User: This 63-residue minibinder targets a nuclear pore protein from Diplodia seriata, possibly a single domain of it.

Target: MNGTSQPSVTYFDPNGDTRLLFNEGKPDEKIFVVSYKTMSLVCDSWDRMLNPNGPFREATQDGPISLPDDDWKGFEILMNIAHLHFKRVPRRINFQLLLSIAVLTEKYGATKIVRPWSREWLKYNKKVVDKPGHEEWLWIAWAFGQDQIFERLAKKLVLEVGAIPVGRLTNSAGVVLDANDTGPHFPPGIFGI

Starting binder: GESTWTLEEFKKSIEEIRKKFGNSPDGEQRIERLKRLYKIYLEVKGWDVLTEEEKKELEEILR

Backbone model:
């Protein structure tokens, strides 16, 4: 069993019709078994992406849908919410998991489903808004409508000449959090004037 | 040699938000945040990075 690529499988629906594949080909490869219909009710992006009669599903011939750029830890939270497993949704999450959720909900347009939890998640994380190494709080503020925090952080970023490269989310240490097209398009170096 | 945030890129970002969020309150709030961010950018870069035609087009978008 050592070195096998047997992925762990999590069922969000015991009779789920759709398999999502994370970290394909890596040691922590994951499969989530989900309901297409449930996912399609969350957001249009999932309806289009997972539609059994859509061009994307035809290309995969009913195999798993690989999501190589998505963080499965944040996605797991979204799947528990979407499939009504509310007791599995933590009331407190750390900064990195909140950022992961913000990235995913922006990518897919799925912010509405986390709203019952996001107030407490934001409250718990507000004390690190101005801490070094938490500049990505800008994306959390964008995603969850924290308009005063967003404007303050955006102005601060412009004044300090620090920039988050457009098209890829990185923290101040340069760690890529999202490979492509997960948020609104900002040109490279927009705040690096 | 600095990167700029062109009016066309700003307009594209509005389209991307609408594709992901539709005409929902979440989408409208994001468009308003994007408009504010573009204004902040222009305040820092100077409004003269836009042509007079582009300023007029932007004014209509911000309406």
């Amino acid at each position: 069993m050592n070195g096998t690529s047997q992925p762990s499988v999590t069922y969000f629906d015991p009779n789920g019709d759709t398999r999502l594949l994370f970290n394909e080909g890596k040691p922590d490869e994951k499969i989530f078994v989900v309901s297409y219909k449930t996912m399609s009710l969350v957001c249009d992006s999932w309806d289009r992406m997972l539609n059994p009669n859509g061009p994307f599903r035809e290309a995969t011939q009913d195999g798993p849908i690989s999501l190589p750029d998505d963080d499965w830890k944040g996605f797991e939270i979204l799947m528990n919410i979407a499939h009504l497993h509310f007791k599995r949704v933590p009331r407190r999450i750390n900064f990195q998991l909140l950022l992961s959720i913000a990235v995913l909900t922006e990518k897919y347009g799925a912010t509405k489903i986390v709203r019952p939890w996001s107030r407490e998640w934001l409250k718990y994380n507000k004390k690190v808004v101005d801490k070094p190494g938490h500049e990505e709080w800008l994306w959390i503020a964008w995603a969850f409508g924290q308009d005063q925090i967003f404007e303050r952080l955006a102005k601060k970023l412009v004044l300090e000449v620090g920039a988050i490269p457009v098209g890829r989310l990185t923290n101040s240490a340069g760690v890529v959090l999202d490979a492509n097209d997960t948020g609104p398009h900002f040109p490279p170096g927009i705040f690096g004037i | 040699g600095e990167s700029t945030w062109t009016l066309e890129e700003f307009k594209k970002s509005i389209e991307e938000i609408r594709k992901k969020f539709g005409n929902s309150p979440d989408g409208e709030q994001r468009i308003e945040r994007l408009k504010r961010l573009y204004k902040i950018y222009l305040e820092v870069k100077g409004w003269d990075v836009l042509t007079e035609e582009e300023k007029k087009e932007l004014e209509e978008i911000l309406r």

How does it sit?

Expert: The binder's second helix supplies most contacts. Its Asp26, Arg30, Arg33 and Arg36 form salt bridges, while Leu34, Leu37, Ile40 and Val44 cover a largely nonpolar strip including target Trp142, Phe150 and Val158. The first helix also reaches target Trp142, and binder Trp5 rests against a target loop at Pro187 and Ile190. Every structure and outcome here is computed, with nothing measured.

User: Suppose the binder carries Glu9Gln+Lys20Val. Does it become a poorer binder?

Expert: Glu9 grazes target Pro187, and Lys20 brushes target Glu106, Lys107, Gly109 and Gly183. Yes, it is predicted to be poorer. The mutant has no reliable placement, and neither first-helix substitution can be blamed individually.

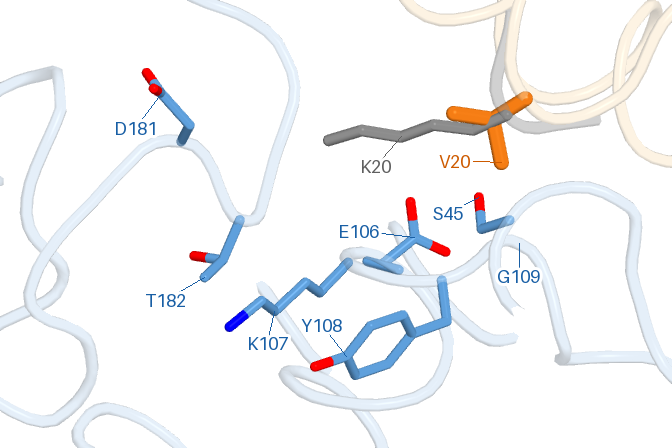
Lys20Val is overlaid on the earlier pose near target Glu106 and Lys107, with the old side chain gray, the new one orange and target residues blue. Dashes in these pictures mark polar contacts in a single prediction; some don't hold up in repeat predictions, and the text doesn't count them.

User: Does Glu9Gln alone hurt or help binding?

Expert: Glu9 has only that glancing contact with target Pro187. Neither, as modelled. Gln9 makes no lasting contact, so the charge seems dispensable. The previous loss therefore probably comes from Lys20Val or the pairing, in this background. The starting design remains the incumbent, the best so far.

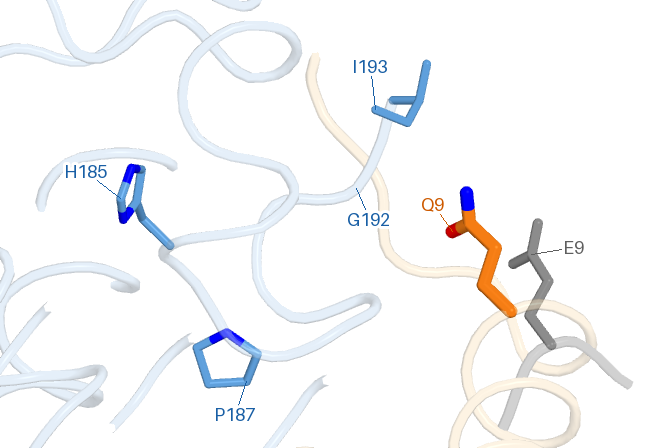
Glu9Gln is shown near target His185 and Pro187.

User: What is the expected outcome of Glu2His+Phe21Tyr?

Expert: Glu2, in the opening loop, has no steady partner, while first-helix Phe21 lies against target Gly109. Probably diminished binding. No dependable pose emerges. Tyrosine's hydroxyl may be awkward to bury there, though its effect is not isolated.

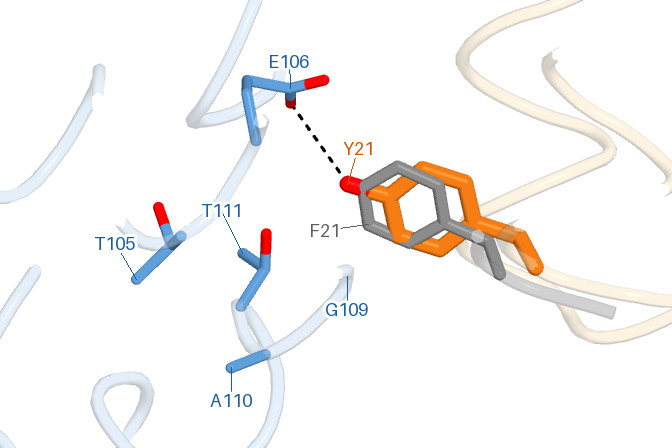
Phe21Tyr is shown beside target Glu106, Gly109 and Thr111.

User: Predict which way Thr4Tyr+Ile17Ser+Arg30Leu+Arg33Ala shifts affinity.

Expert: Thr4 is free of the target, but Ile17 and both arginines press against target Trp142. Arg30 also pairs with target Glu106 and hydrogen-bonds to Thr111 and the Ala143 backbone, while Arg33 pairs with target Asp147. Downward; predicted affinity drops. The placement becomes uncertain, plausibly because the shorter side chains give up both charge pairing and cover for the tryptophan.

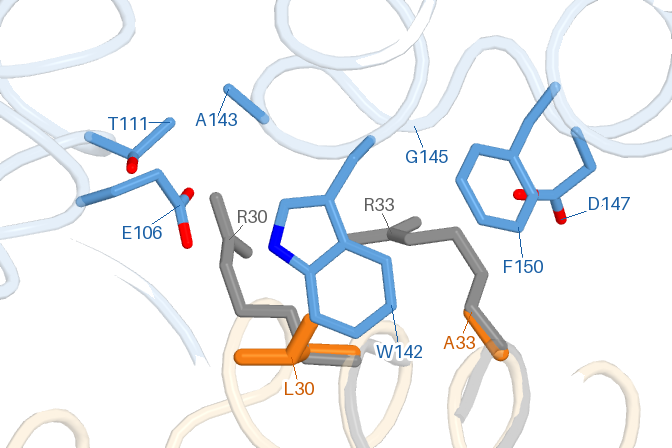
Arg30Leu+Arg33Ala is overlaid on the earlier pose near target Glu106, Trp142 and Asp147.

User: Does Glu2Arg+Lys20Phe+Asp26Glu+Arg30Leu reduce affinity?

Expert: Glu2 and Lys20 contribute little contact, whereas Asp26 and Arg30 form salt bridges with target Arg115 and Glu106, respectively. Yes, it reduces predicted affinity, leaving no trustworthy pose. Arg30Leu is again a suspect, since leucine cannot replace arginine's polar bonds, but the other substitutions may contribute.

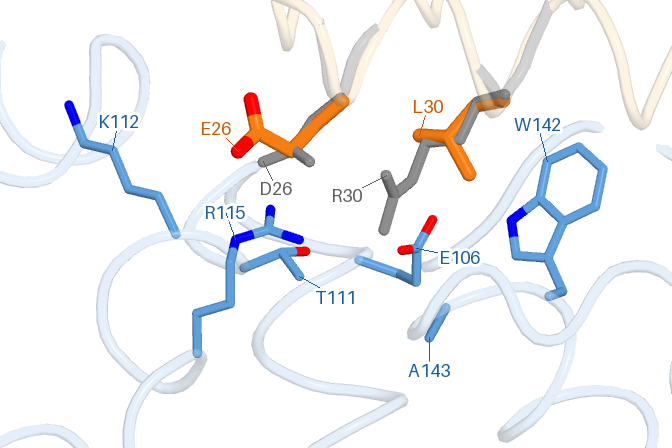
Asp26Glu+Arg30Leu is overlaid on the earlier pose near target Glu106, Arg115 and Trp142.

User: Is the Lys12Phe+Leu37Phe mutant worse at binding than the incumbent?

Expert: Lys12 has no regular target partner, and Leu37, on the second helix, meets target Phe150 and Phe186. No, it is predicted to be better, and becomes the incumbent. Phe37 keeps those partners and adds target Ala154, Val158 and Ile190. Binder Ile40 gains contact with target Glu151, while Arg33 loses its packing against target Asp147. The larger ring probably fills the hydrophobic patch more completely. Phe12 stays off the target, though an indirect contribution remains possible.

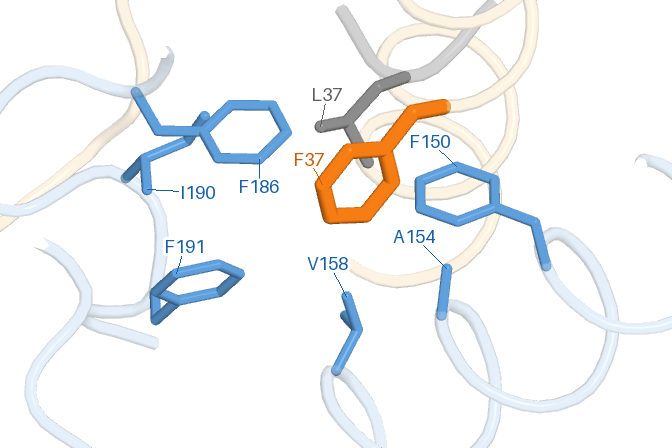
Leu37Phe is shown among target Phe150, Ala154, Val158 and Ile190.

User: Suppose Phe37Trp is added. Does binding become poorer?

Expert: Phe37 spans that patch, including target Val158 and Phe186. Yes, modelled binding is poorer. Trp37 retains target Phe150, Ala154 and Ile190 but loses Val158 and Phe186. Binder Trp5 also leaves target Ile190, and binder Arg30 approaches the similarly charged target Arg115. The double ring seems too bulky or differently shaped for this site.

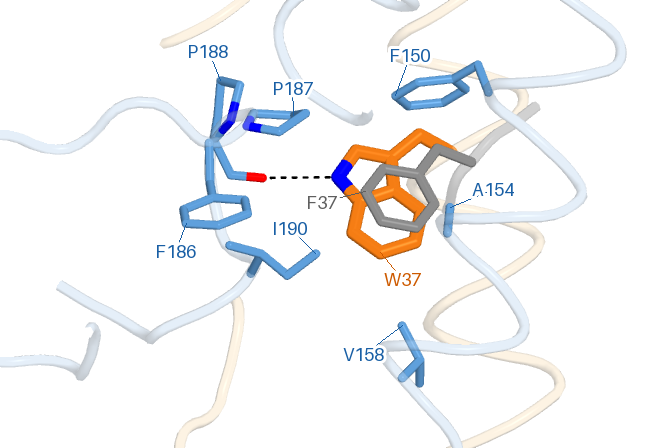
Phe37Trp is shown among target Phe150, Val158 and Phe186.

User: Say whether Trp5Leu+Asp26Asn+Arg36Leu+Lys45Arg hurts or helps.

Expert: In the incumbent, Trp5 touches target Ile190, Asp26 pairs with target Arg115, Arg36 pairs with target Glu151, and Lys45 has no stable contact. It hurts predicted binding greatly. No clear pose remains. Neutralizing salt-bridge partners while shrinking an aromatic contact could explain the loss.

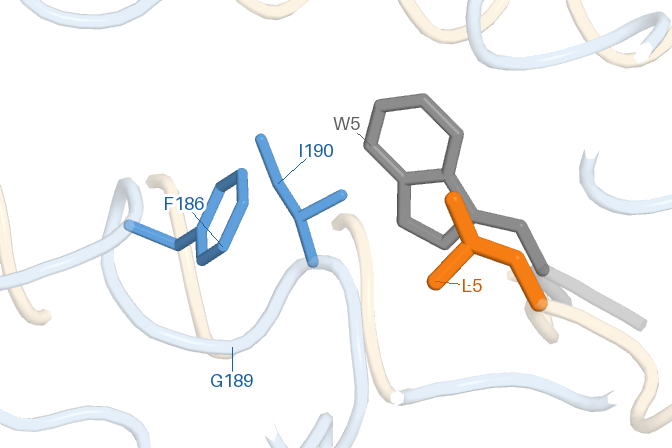
Trp5Leu is shown near target Phe186, Gly189 and Ile190.

User: What outcome is expected from Glu9Gln on this incumbent?

Expert: Glu9 now skims target Pro188. Probably unchanged binding. Gln9 finds no steady partner, the pose shifts, and binder Phe37 parts from target Phe186, suggesting that this contact is not essential. The substitution is not kept.

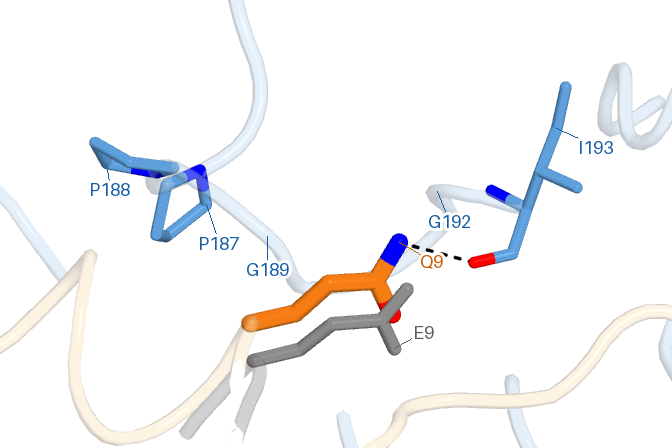
Glu9Gln is shown near target Pro187, Pro188 and Gly189.

User: In which direction does Lys20Val shift affinity?

Expert: Lys20 now hydrogen-bonds to the backbone of target Glu106 and lies against Lys107 and Gly109. Upward; predicted affinity rises, making this the incumbent. Val20 only brushes target residues Glu106 through Gly109, but the binder resettles: Ser13 bonds to the backbone of target Gly189, Phe21 reaches target Glu106, and Phe37 leaves target Phe186. The benefit may come from that repositioning. Since the same substitution fares worse alongside Glu9Gln in the starting design, its value appears to depend on the surrounding sequence.

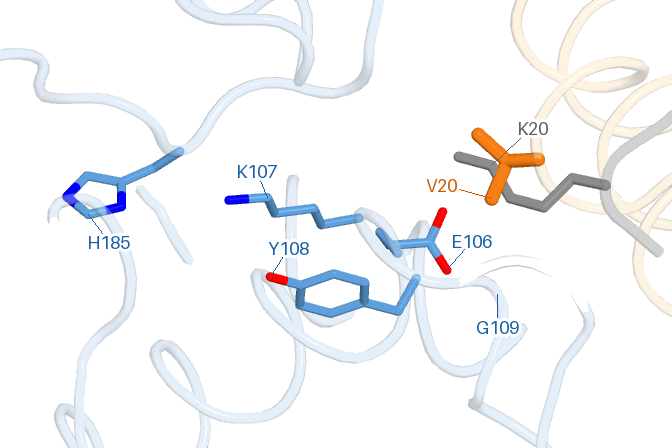
Lys20Val is shown beside target Glu106, Lys107, Tyr108 and Gly109.

User: Does Lys19Gln+Asp26Gly+Ile40Pro+Lys45Arg reduce affinity?

Expert: Lys19 grazes target Arg48, and Lys45 grazes target Val158 and Gly162. Asp26 pairs with target Arg115, while Ile40 rests on target Glu151 and Lys155. Yes, computed affinity falls sharply, with no convincing placement. Glycine and proline both tend to destabilize helices, so the second helix may suffer beyond the loss of its side chains.

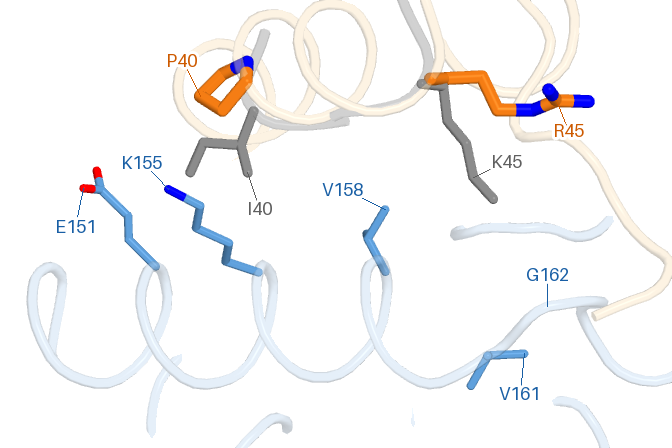
Ile40Pro+Lys45Arg is overlaid on the earlier pose near target Glu151, Lys155 and Val158.

User: Is the Ser13Gly mutant worse than the incumbent?

Expert: Ser13, on the first helix, hydrogen-bonds to the backbone of target Gly189. Yes, predicted binding is worse. Gly13 only skims target Pro188 and Gly189, although binder Trp5 picks up a bond to that backbone. Losing the hydroxyl, or loosening the helix, may outweigh that gain here.

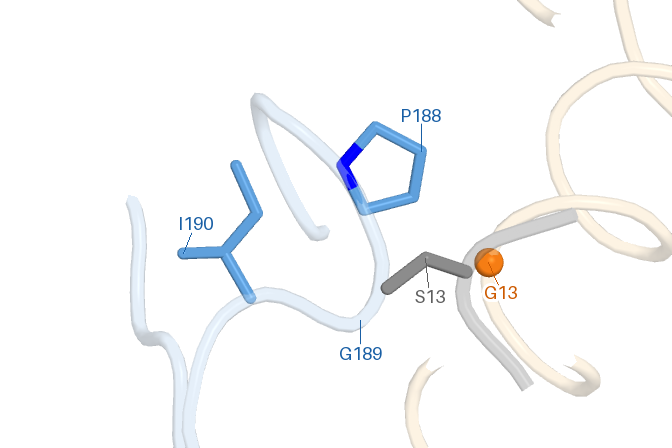
Ser13Gly is shown beside target Pro188, Gly189 and Ile190.

User: Suppose Gln29Ser+Ile40Lys is present. Is the binder poorer?

Expert: Gln29 lightly touches target Arg115, and Ile40 sits against target Glu151 and Lys155. Yes, it is predicted to be far poorer, and its pose is unresolved. Those charged target residues also have nonpolar stems that may suit isoleucine, whereas lysine could repel target Lys155. A role for Gln29Ser cannot be excluded.

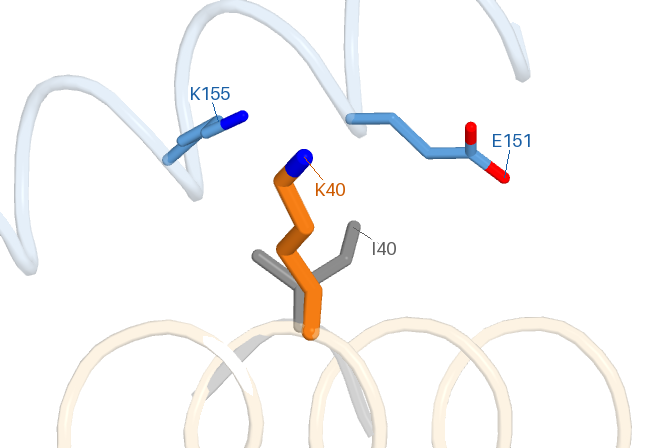
Ile40Lys is overlaid on the earlier pose beside target Glu151 and Lys155.

User: Does Ser3Asn+Thr4Leu+Ser13Gly+Phe21Trp hurt or help?

Expert: Ser3 brushes target Ala163 and Ile164, Thr4 lacks a steady partner, Ser13 bonds to target Gly189, and Phe21 covers target Glu106 and Gly109. It helps predicted binding, and all four substitutions enter the incumbent. Asn3 makes no lasting contact, Leu4 reaches target Val161, Gly13 skims target Pro188 and Gly189, and Trp21 keeps phenylalanine's partners. The added hydrophobic contact and broader ring may offset Ser13Gly, which is unfavorable alone, but neither can be credited separately.

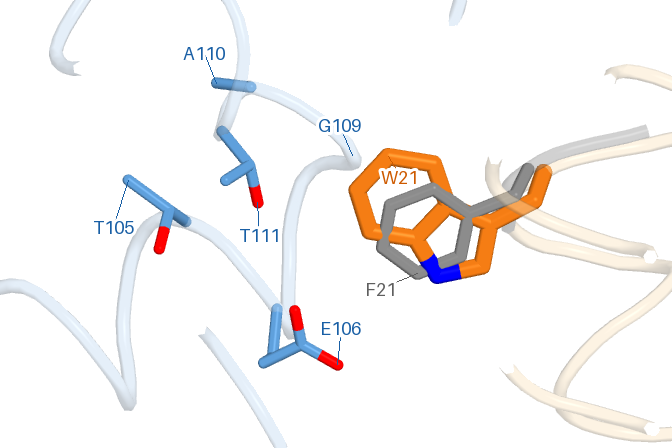
Phe21Trp is shown beside target Glu106, Gly109 and Thr111.

User: What is the expected outcome of Gly13Ile+Val20Arg?

Expert: Both residues touch lightly, Gly13 at target Pro188 and Gly189, and Val20 along target Glu106 through Gly109. Probably greatly diminished binding. Yet Ile13 nestles against target Pro188, and Arg20 bonds to the backbone of target Glu106 and leans on Lys107. These contacts do not explain the loss; larger side chains might disturb how the first helix sits.

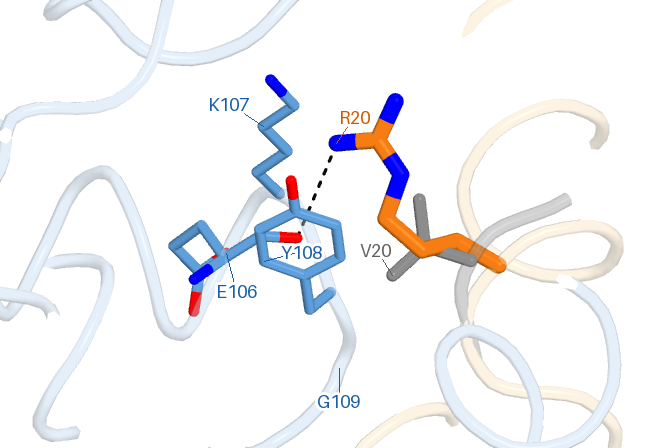
Val20Arg is shown beside target Glu106, Lys107 and Gly109.

User: Predict how Phe10Asn+Leu34Tyr shifts affinity.

Expert: First-helix Phe10 has no steady target contact, while second-helix Leu34 lies against target Trp142 and Ile190. Downward; predicted affinity drops steeply. Tyr34 keeps target Trp142 but trades Ile190 for Pro187. Binder Trp5 and Phe37 gain target Pro187 and Phe186, respectively, so contacts alone give little explanation. Asn10 may weaken the binder's own core, or tyrosine's hydroxyl may suit this nonpolar site poorly.

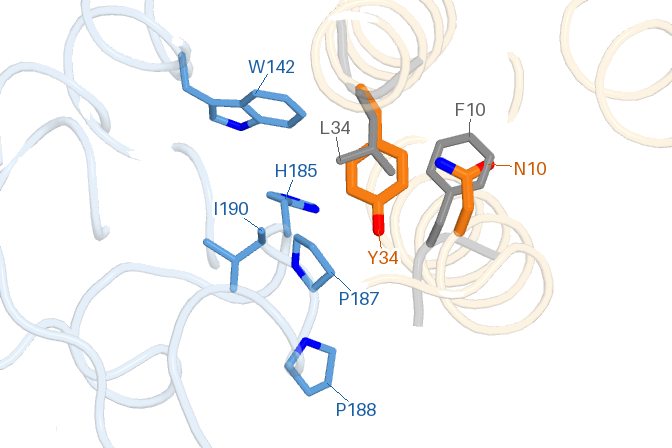
Phe10Asn+Leu34Tyr is shown with target Trp142, Pro187 and Ile190.

User: Which design is best overall, and what does this target want?

Expert: The best carries Ser3Asn+Thr4Leu+Lys12Phe+Ser13Gly+Lys20Val+Phe21Trp+Leu37Phe. It is predicted to bind far better than the start, with a confidently modelled interface.

Final binder: GENLWTLEEFKFGIEEIRKVWGNSPDGEQRIERLKRFYKIYLEVKGWDVLTEEEKKELEEILR

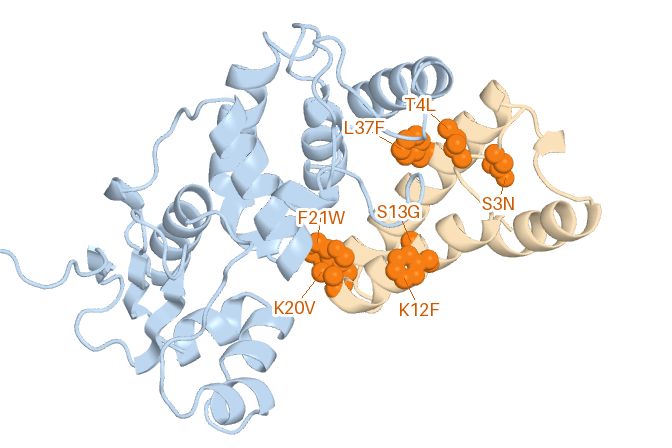
The final complex shows the target in pale blue and the binder in pale orange, with side chains that differ from the start as orange spheres.

The predictions favor a hydrophobic face on the binder's second helix: Leu34 against target Trp142, phenylalanine rather than tryptophan at 37 against target Phe150, Ala154 and Val158, and Ile40, Tyr41 and Val44 continuing along that target helix. Complementary charges border this face, with binder Asp26 meeting target Arg115, Arg30 meeting target Glu106, and Arg33 and Arg36 meeting the target's acidic patch at Asp147 and Glu151.

Around that center, the favored design places Leu4 on target Val161, Trp5 on the target loop around Ile190, Ile17 on target Trp142, and Trp21 over target Glu106 and Gly109. Compact residues at binder positions 13 and 20 appear to suit this pose, while position 9 accepts glutamate or glutamine.

The predictions disfavor mutants that remove the salt bridges, put proline or lysine at 40, enlarge 13 and 20 together, or make 10 and 34 more polar. Most of those warnings come from combined substitutions, so they apply more firmly to the combinations than to any single residue.